# Shaping an antibody against a KTSC domain

Let's begin with an arginine. It sat in a loop just past a helix of our target, a KTSC domain-containing protein from Flavobacteriaceae, where both chains of an antibody Fv met it.

The target: MEKYSNKRGNSPITYFQIENNRIIVQFKEGKSYTYSHLKAGRHHVEQMKTLARTGSGLCAYITQNVRFKYD

The starting antibody: VH: QVQLVESGPALVKPTQTLTLTCSFSGFSLSDTGTGLSWIRQPPGKALEWLALINFNGDKQYSSSLKTRLTISKDTSKSQVVLTMTNMDPVDTATYYCAREDPIPGDDSIYFALWGRGTLVTVSS VL: QPVLTQPPSASGTPGQRVTISCSGSSSNIGSFDVSWYQQVPGTAPKLLIYGNSNRPSGVPDRFSGSKSATSASLAISGLQSEDEADYYCAALDFSVGIEIVFGGGTKLTVL

In silico complex, binder last:
């Protein structure tokens, strides 16, 4: 897993893993959620990959657009 | 005037399905960042969040109740509908609809607008 | 059991300052901003505080909120008889499904 840079400093996201068809997002204390093209949709997953690499805005994107669309 | 009104009150027998309608006015559920939640409160007890439907049609359910809940919207009627299957006397509560508003640039949300609530009684 | 812990009751006399605590964990208050709701008996809840410390328009400045680590506090200064109500804290929690969780509520009595 890659470390989320957390540029704003207030995100509970700690790590992420990018795969072809999904992204795995890890929160504090090791809790993880997986967002796949199938469940969350390709558009959302690709945007989440961009935000994960940027290190800003990923948690807000999740809570607003894909909050329950995890596997 | 911005307003939310729940249908009811309702008397439901155990095992029956509850259907609640929240009628809203003075705002559009299609506005970016807007969501509408159902929250219940058993008599003398705490608030419990049940479900959300947001502006883009995305839905979320309480993890403990998700197998019993369905939320939908009809934007032409300015309504959001909750169904809850297999009702039990412990589900007796006041049910509220409430508008979720995100804090711009923040991962948090809050409920700025609430309906009056509707009493749902589950008894034989 | 509520995920966020509040004292079940609090009391004060008019003019006093009263505080209501809300105790959570790293998965909720430690990660997300807190909101507070006032519920006068027989009515719907009303938003008092959002974003830990912000007051919406129409909420008197004698209501204030703060947060430290995994705990939050609502303070009411210059207590008035109309402040007699139930008070609830709320936050998102990521431990089970990224959901809104509420505190158990605090009944405030004005003596």
């Amino acid at each position: 897993m890659e470390k989320y840079s957390n540029k704003r400093g207030n995100s509970p996201i700690t790590y992420f893993q990018i795969e072809n068809n999904r992204i795995i997002v890890q929160f504090k204390e090791g809790k993880s959620y997986t967002y796949s093209h199938l469940k969350a949709g390709r558009h959302h997953v690709e945007q989440m990959k961009t935000l994960a690499r940027t290190g800003s805005g990923l948690c807000a994107y999740i809570t607003q657009n894909v909050r329950f669309k995890y596997d | 005037q911005v307003q939310l009104v729940e249908s009811g009150p309702a008397l439901v027998k155990p095992t029956q399905t509850l259907t609640l309608t929240c009628s809203f006015s003075g705002f559009s559920l299609s506005d970016t960042g807007t969501g509408l939640s159902w929250i219940r409160q058993p008599p003398g007890k705490a608030l419990e969040w049940l479900a959300l439907i947001n502006f883009n049609g995305d839905k979320q359910y309480s993890s403990s109740l998700k197998t019993r809940l369905t939320i939908s919207k009809d934007t032409s009627k300015s309504q959001v509908v909750l169904t809850m299957t297999n009702m039990d006397p412990v589900d007796t509560a006041t049910y509220y609809c409430a508008r979720e508003d995100p804090i711009p640039g923040d991962d948090s949300i809050y409920f700025a607008l609430w309906g009056r609530g509707t009493l749902v009684t589950v008894s034989s | 059991q509520p995920v966020l812990t509040q004292p079940p009751s609090a009391s004060g006399t008019p003019g006093q300052r009263v505080t209501i605590s809300c105790s959570g964990s790293s998965s909720n208050i430690g990660s997300f901003d807190v909101s507070w709701y006032q519920q006068v008996p027989g009515t719907a809840p009303k938003l008092l505080i959002y974003g830990n410390s912000n007051r919406p328009s129409g909420v008197p400045d004698r209501f204030s909120g703060s947060k430290s680590a995994t705990s939050a506090s609502l303070a009411i200064s210059g207590l008035q008889s109309e402040d007699e109500a139930d008070y609830y804290c709320a936050a998102l929690d990521f431990s089970v499904g990224i959901e809104i969780v509420f505190g158990g509520g605090t009944k405030l009595t004005v003596l």

Every structure and binding effect here was predicted by computer, not measured in a laboratory. Numbering runs sequentially along each chain. I'll call antibody residues heavy or light; the rest are the target's.

That arginine, R67, began with a salt bridge to heavy E100 and with light I98 against it. Elsewhere, light F94 nestled among P12, F27, K28 and K31. Each design was built on, and compared with, the best design so far.

## 1. Heavy D58W and heavy D106I

This pair was predicted to lower affinity. Heavy D58 had formed a salt bridge with K69, while heavy D106 had only grazed R8, A60 and Q64. Tryptophan cannot make that bridge, a plausible cost, but there was no reliable structure to check.

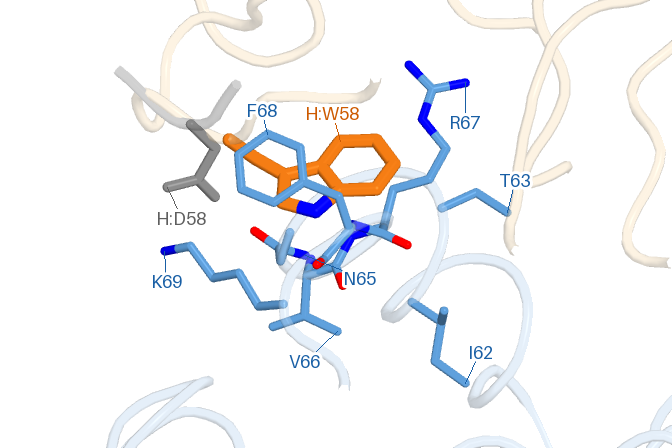
Heavy D58W, overlaid on the earlier pose near R67, F68 and K69, with the old side chain gray, the new orange and target residues blue. Dashes in these pictures mark polar contacts in a single prediction; the text counts only contacts that most of the models share.

## 2. Light S95G

The prediction for light S95G was highly favorable, and this became the best design so far. Serine and glycine both merely brushed K31 and Y33, so contacts don't explain it. Perhaps glycine let the loop adopt a more comfortable backbone shape.

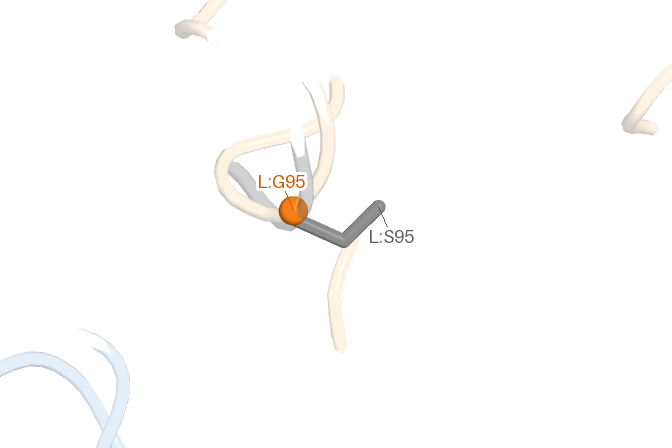
Light S95G, with no target residue near enough to draw.

## 3. Heavy E100I and light I98F

Predicted affinity went sharply down, and the complex could not be modelled reliably. Heavy E100's charge, the partner for R67, was gone, and a ring may have crowded light I98's place against F27, Y33 and R67. Either could have mattered.

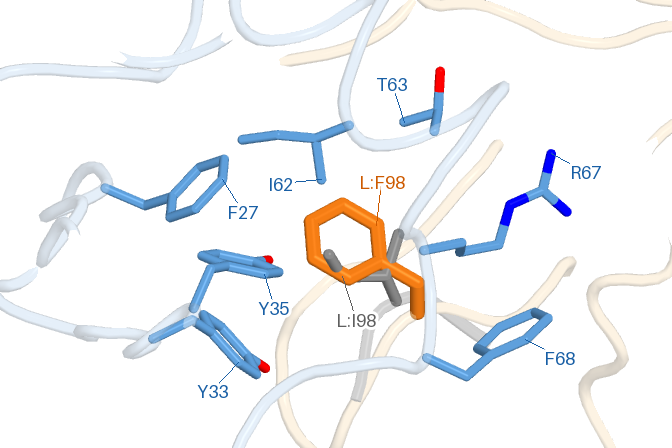
Light I98F among F27, Y33 and R67.

## 4. Heavy D107P and light F94Y

Here the mutations raised predicted binding, and both were carried forward. Heavy P107 kept the contacts with C59 and A60 and the backbone hydrogen bond to T63, and now also leaned against T63. Light Y94 kept its ring's neighbors and added a hydrogen bond to K28's backbone. Each plausibly refined an existing fit, but we can't divide the credit.

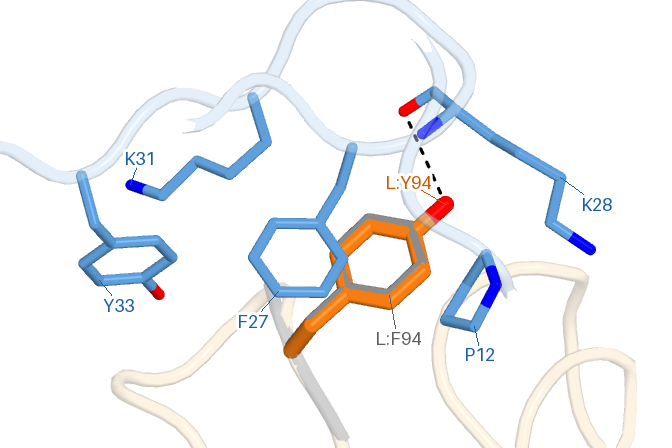
Light F94Y among P12, F27, K28, K31 and Y33.

## 5. Heavy Q60W

In this variant, the antibody's computed hold was much weaker. Tryptophan lay against F68 as glutamine had, but light I98 lost its backbone hydrogen bond to R67. The larger ring may have disturbed the neighboring fit.

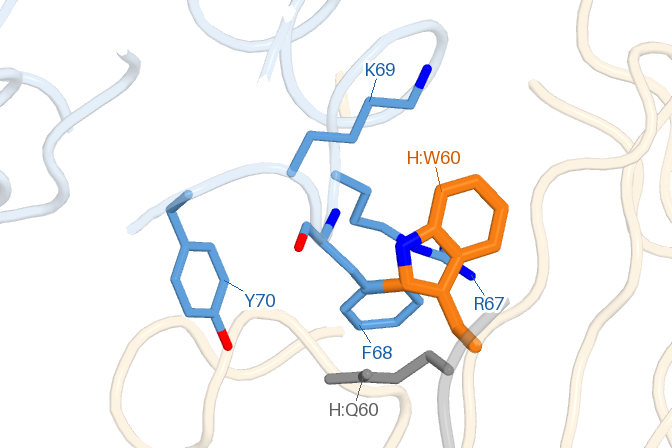
Heavy Q60W beside R67, F68, K69 and Y70.

## 6. Light I98S

Light I98S was predicted to be strongly affinity-lowering. Isoleucine had rested against Y33 and R67, its backbone hydrogen-bonded to R67. The variant yielded no trustworthy structure, but small, polar serine probably left that space poorly filled.

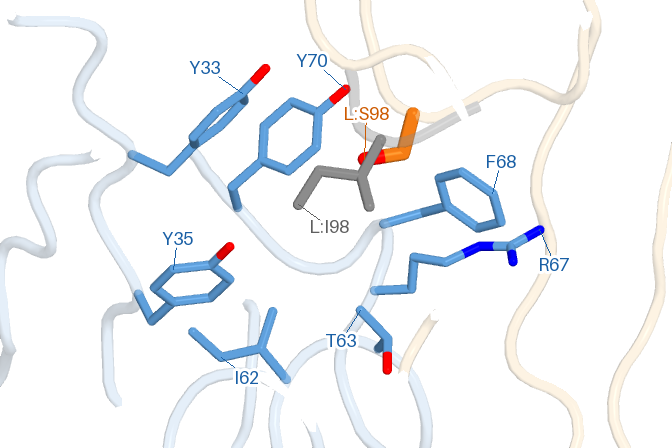
Light I98S, overlaid on the earlier pose near Y33 and R67.

## 7. Heavy L52E and heavy Q60M

Against this target, the pair was computed to be very unfavorable. Yet both positions still touched F68, heavy E52 gained a salt bridge to R67, light L92 reached R67, and heavy I103's backbone bonded to Q64. Perhaps burying a carboxylate cost more than those contacts repaid.

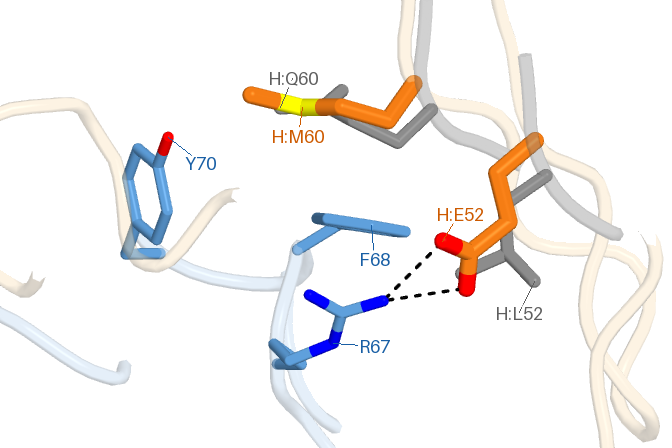
Heavy L52E and heavy Q60M beside R67, F68 and Y70.

## 8. Heavy D106R and light I98K

Expected affinity fell steeply. Heavy D106 had made a backbone hydrogen bond to Q64, and light I98 had offered Y33 and R67 a nonpolar surface. Added positive charge near R67 may have been unwelcome, though the new arrangement remained uncertain.

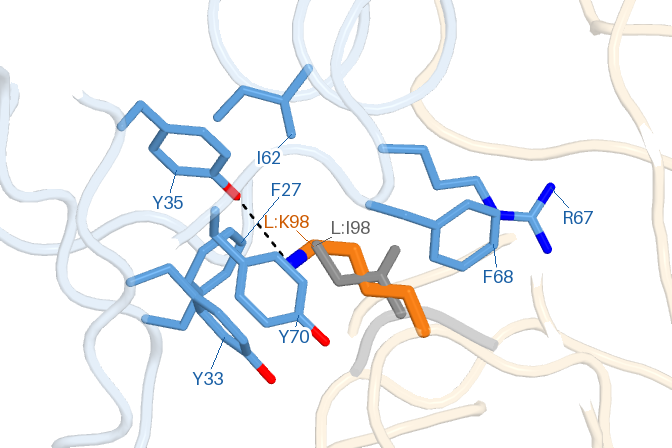
Light I98K near Y33, R67 and Y70.

## 9. Heavy F55R and light S31D

Here the mutations greatly lowered modelled binding. Heavy R55 hydrogen-bonded to N65, which phenylalanine had scarcely reached, and light D31 turned serine's hydrogen bond with K28 into a salt bridge. But the backbone bonds from light G30 to K28 and light I98 to R67 disappeared, possibly outweighing those gains.

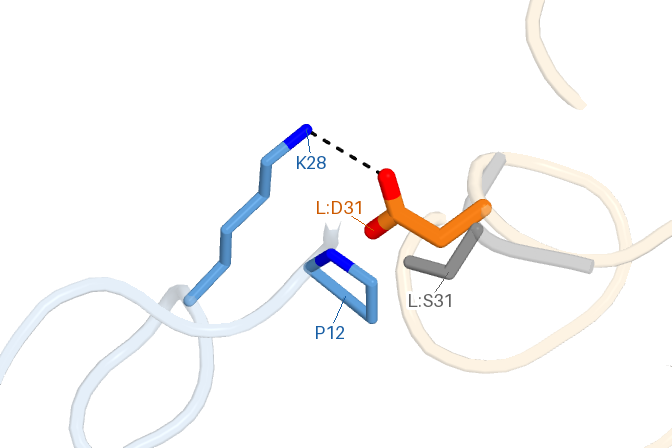
Light S31D beside P12 and K28.

## 10. Heavy I109H and light I98L

With this pair, the predicted hold was stronger, and both mutations were kept. Heavy I109 had hardly met R67. Histidine, a flat ring with polar nitrogens, pressed against T63 and R67, hydrogen-bonding to R67 and to T63's backbone. Light L98 traded Y33 for T63 while preserving its R67 contacts, and heavy Q60 gained a hydrogen bond to Y70. Histidine is the tempting explanation, but it was never introduced alone.

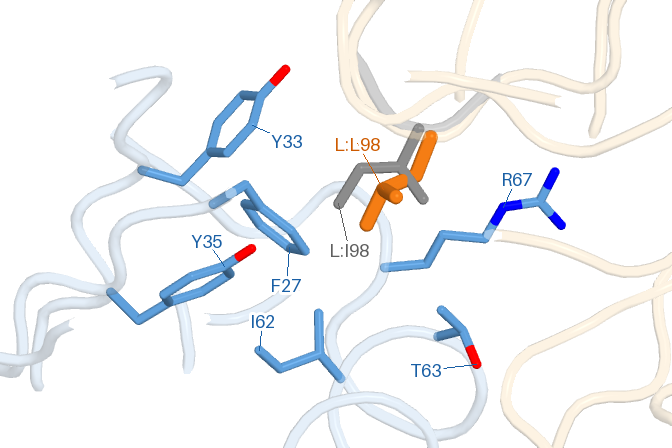
Light I98L among Y33, T63 and R67.

## 11. Light S31R and light G95R

This variant was predicted to lose much affinity. Light R31 gave up serine's bond to K28 for contacts with N10 and S11, and light R95 formed a salt bridge with E29. Meanwhile, light G30 lost its bond to K28, light Y94 left K31, and heavy H109 stopped packing against R67. The long arginines may have displaced their surroundings.

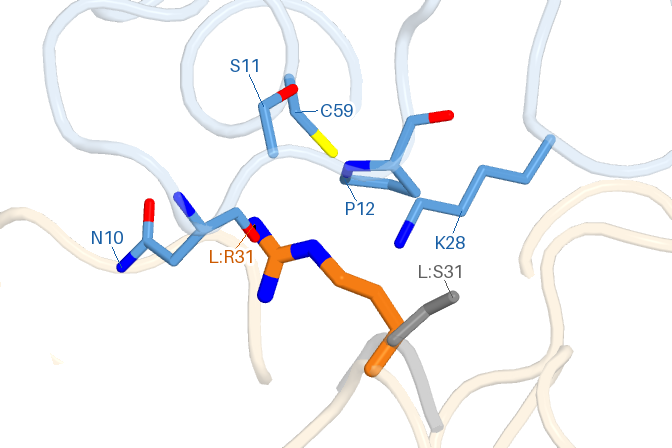
Light S31R near N10, S11, P12 and K28.

## 12. Heavy Q60F and heavy H109E

The computed verdict was strongly unfavorable, with no dependable structure. Phenylalanine could not reproduce glutamine's hydrogen bond to Y70, and glutamate lacked the ring that had fitted against T63 and R67. Either loss might have contributed.

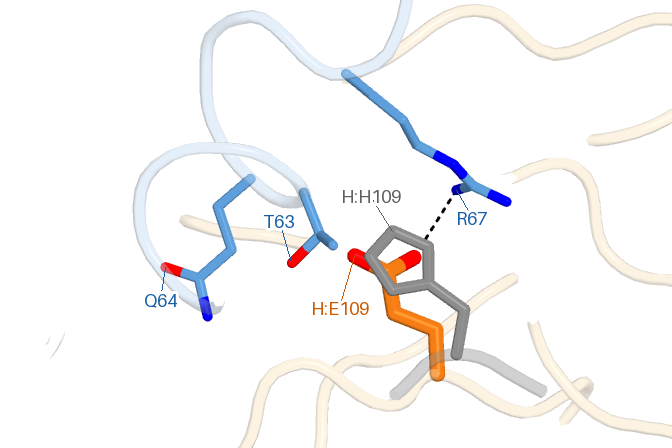
Heavy H109E beside T63, Q64 and R67.

## 13. Heavy L52V and light Y94S

Predicted affinity stayed about flat, and neither mutation was kept. Heavy V52 still touched F68. Light S94 retained F27 and the backbone bond to Y33, lost tyrosine's other contacts, and hydrogen-bonded to E29, which light S27 now touched too. Those gains perhaps offset the losses, which included light S31's bond to K28 and light L98's contact with T63.

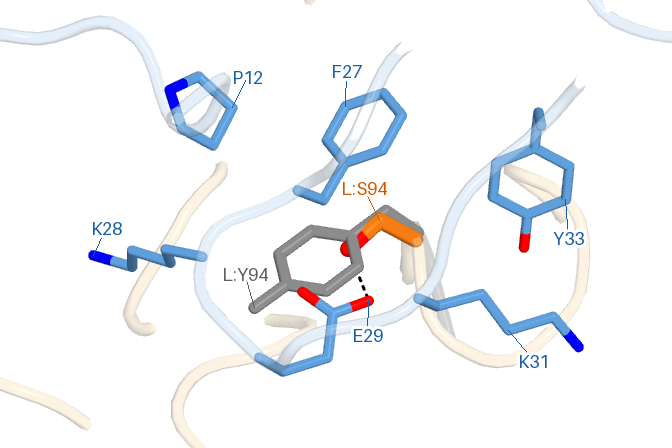
Light Y94S near F27, E29 and Y33.

## 14. Light F32Y

Here an added hydroxyl lowered predicted binding. Phenylalanine had lain against P12 and C59, whereas tyrosine kept only C59. This nonpolar patch apparently suited the plain ring better.

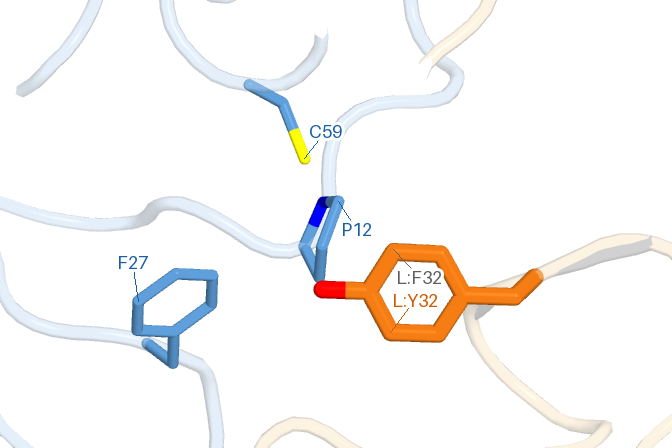
Light F32Y beside P12, F27 and C59.

## 15. Heavy G33R

In this variant, the modelled hold was essentially unchanged, so glycine stayed. Its backbone bond with Q64 gave way to arginine's hydrogen bond to N65. Heavy T32 also left Q64, while heavy D58 bonded to R67's backbone. It looked like an even trade.

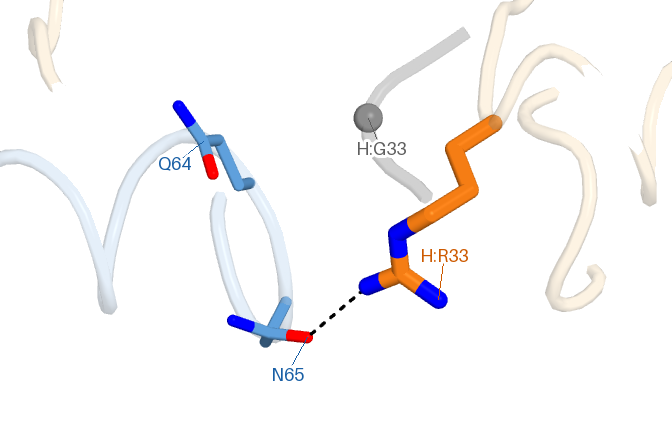
Heavy G33R near Q64 and N65, with the old antibody overlaid on the new pose.

## 16. Heavy P107D and light Y94I

This pair was computed to reduce affinity. Heavy D107 lost proline's packing against T63, and light I94 lost tyrosine's contacts with P12 and K28. Light S31's bond to K28 and light L98's contact with T63 also went. Unlike serine earlier, isoleucine offered E29 no hydrogen bond, so the losses may have gone uncompensated.

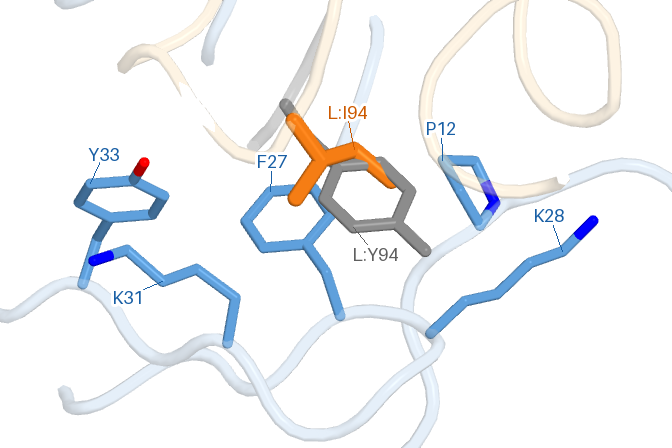
Light Y94I among P12, F27, K28 and K31.

## 17. Light Y94F and light L98K

The prediction was heavily unfavorable. Light F94 kept only F27 and the backbone bond to Y33, light K98 exchanged T63 for Y70, and light S26 lost its bond to E29. Since phenylalanine had served in earlier designs, lysine beside positive R67 was the likelier culprit, though it was not tested alone.

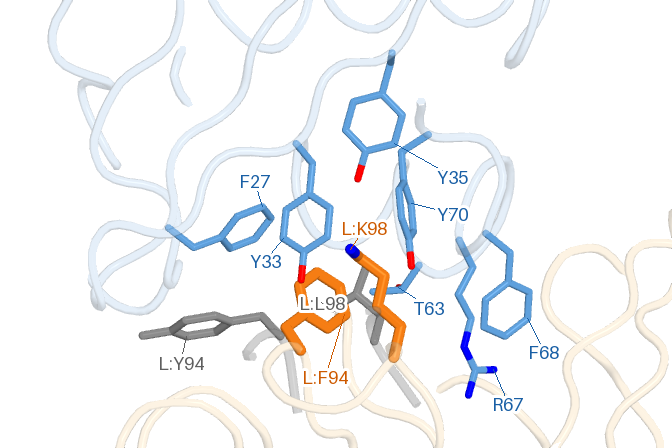
Light Y94F and light L98K near F27, Y33, R67 and Y70.

## 18. Light G30N and light G97Y

Computed affinity dropped a long way. Light N30 replaced glycine's backbone bond to K28 with a side-chain bond, while light Y97 kept its backbone bond to Y33 and added packing against Y33 and Y70. These contacts don't explain the drop; one or both loops may have needed glycine's flexibility.

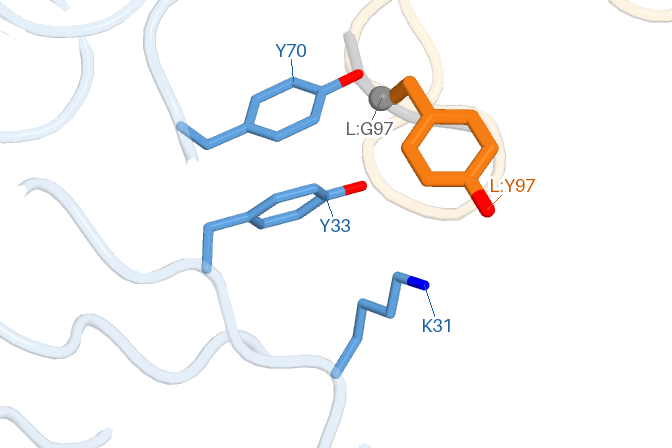
Light G97Y beside K31, Y33 and Y70.

## What this target wanted

The best overall was design 10, predicted to bind far better than the start. It carried heavy D107P and I109H, with light F94Y, S95G and I98L.

Its sequence: VH: QVQLVESGPALVKPTQTLTLTCSFSGFSLSDTGTGLSWIRQPPGKALEWLALINFNGDKQYSSSLKTRLTISKDTSKSQVVLTMTNMDPVDTATYYCAREDPIPGDPSHYFALWGRGTLVTVSS VL: QPVLTQPPSASGTPGQRVTISCSGSSSNIGSFDVSWYQQVPGTAPKLLIYGNSNRPSGVPDRFSGSKSATSASLAISGLQSEDEADYYCAALDYGVGLEIVFGGGTKLTVL

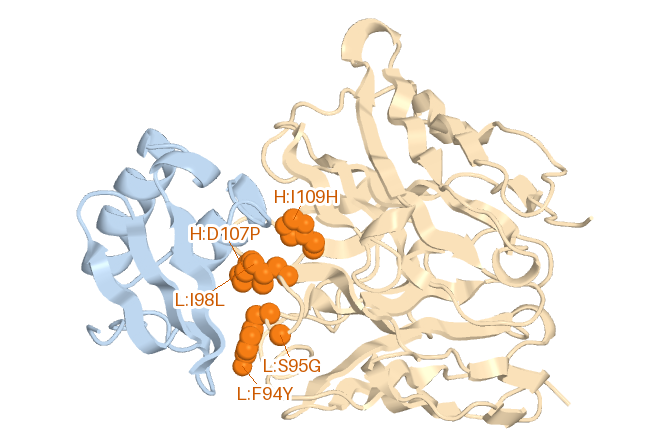
The whole final complex, target pale blue and antibody pale orange, with side chains changed from the start as orange spheres.

So, back to our arginine. The predictions favored surrounding R67 with an acid at heavy 100, a hydrogen-bonding histidine at heavy 109, and leucine or isoleucine at light 98. Nearby, they favored proline at heavy 107 against the helix, and glutamine at heavy 60 beside F68 and Y70. Several of these preferences rested on paired mutations.

Across the site, they favored phenylalanine at light 32 against P12 and C59 and, most clearly, glycine at light 95. Tyrosine suited light 94, although serine was tolerated alongside heavy L52V.

And what should you avoid? Predicted binding suffered in designs with serine, lysine or phenylalanine at light 98, hydrophobic replacements at heavy 60, or larger residues replacing the glycines at light 30, 95 and 97. New salt bridges repeatedly appeared in designs that fared far worse. The predictions favored modest changes that preserved the backbone hydrogen bonds to K28, Y33 and R67.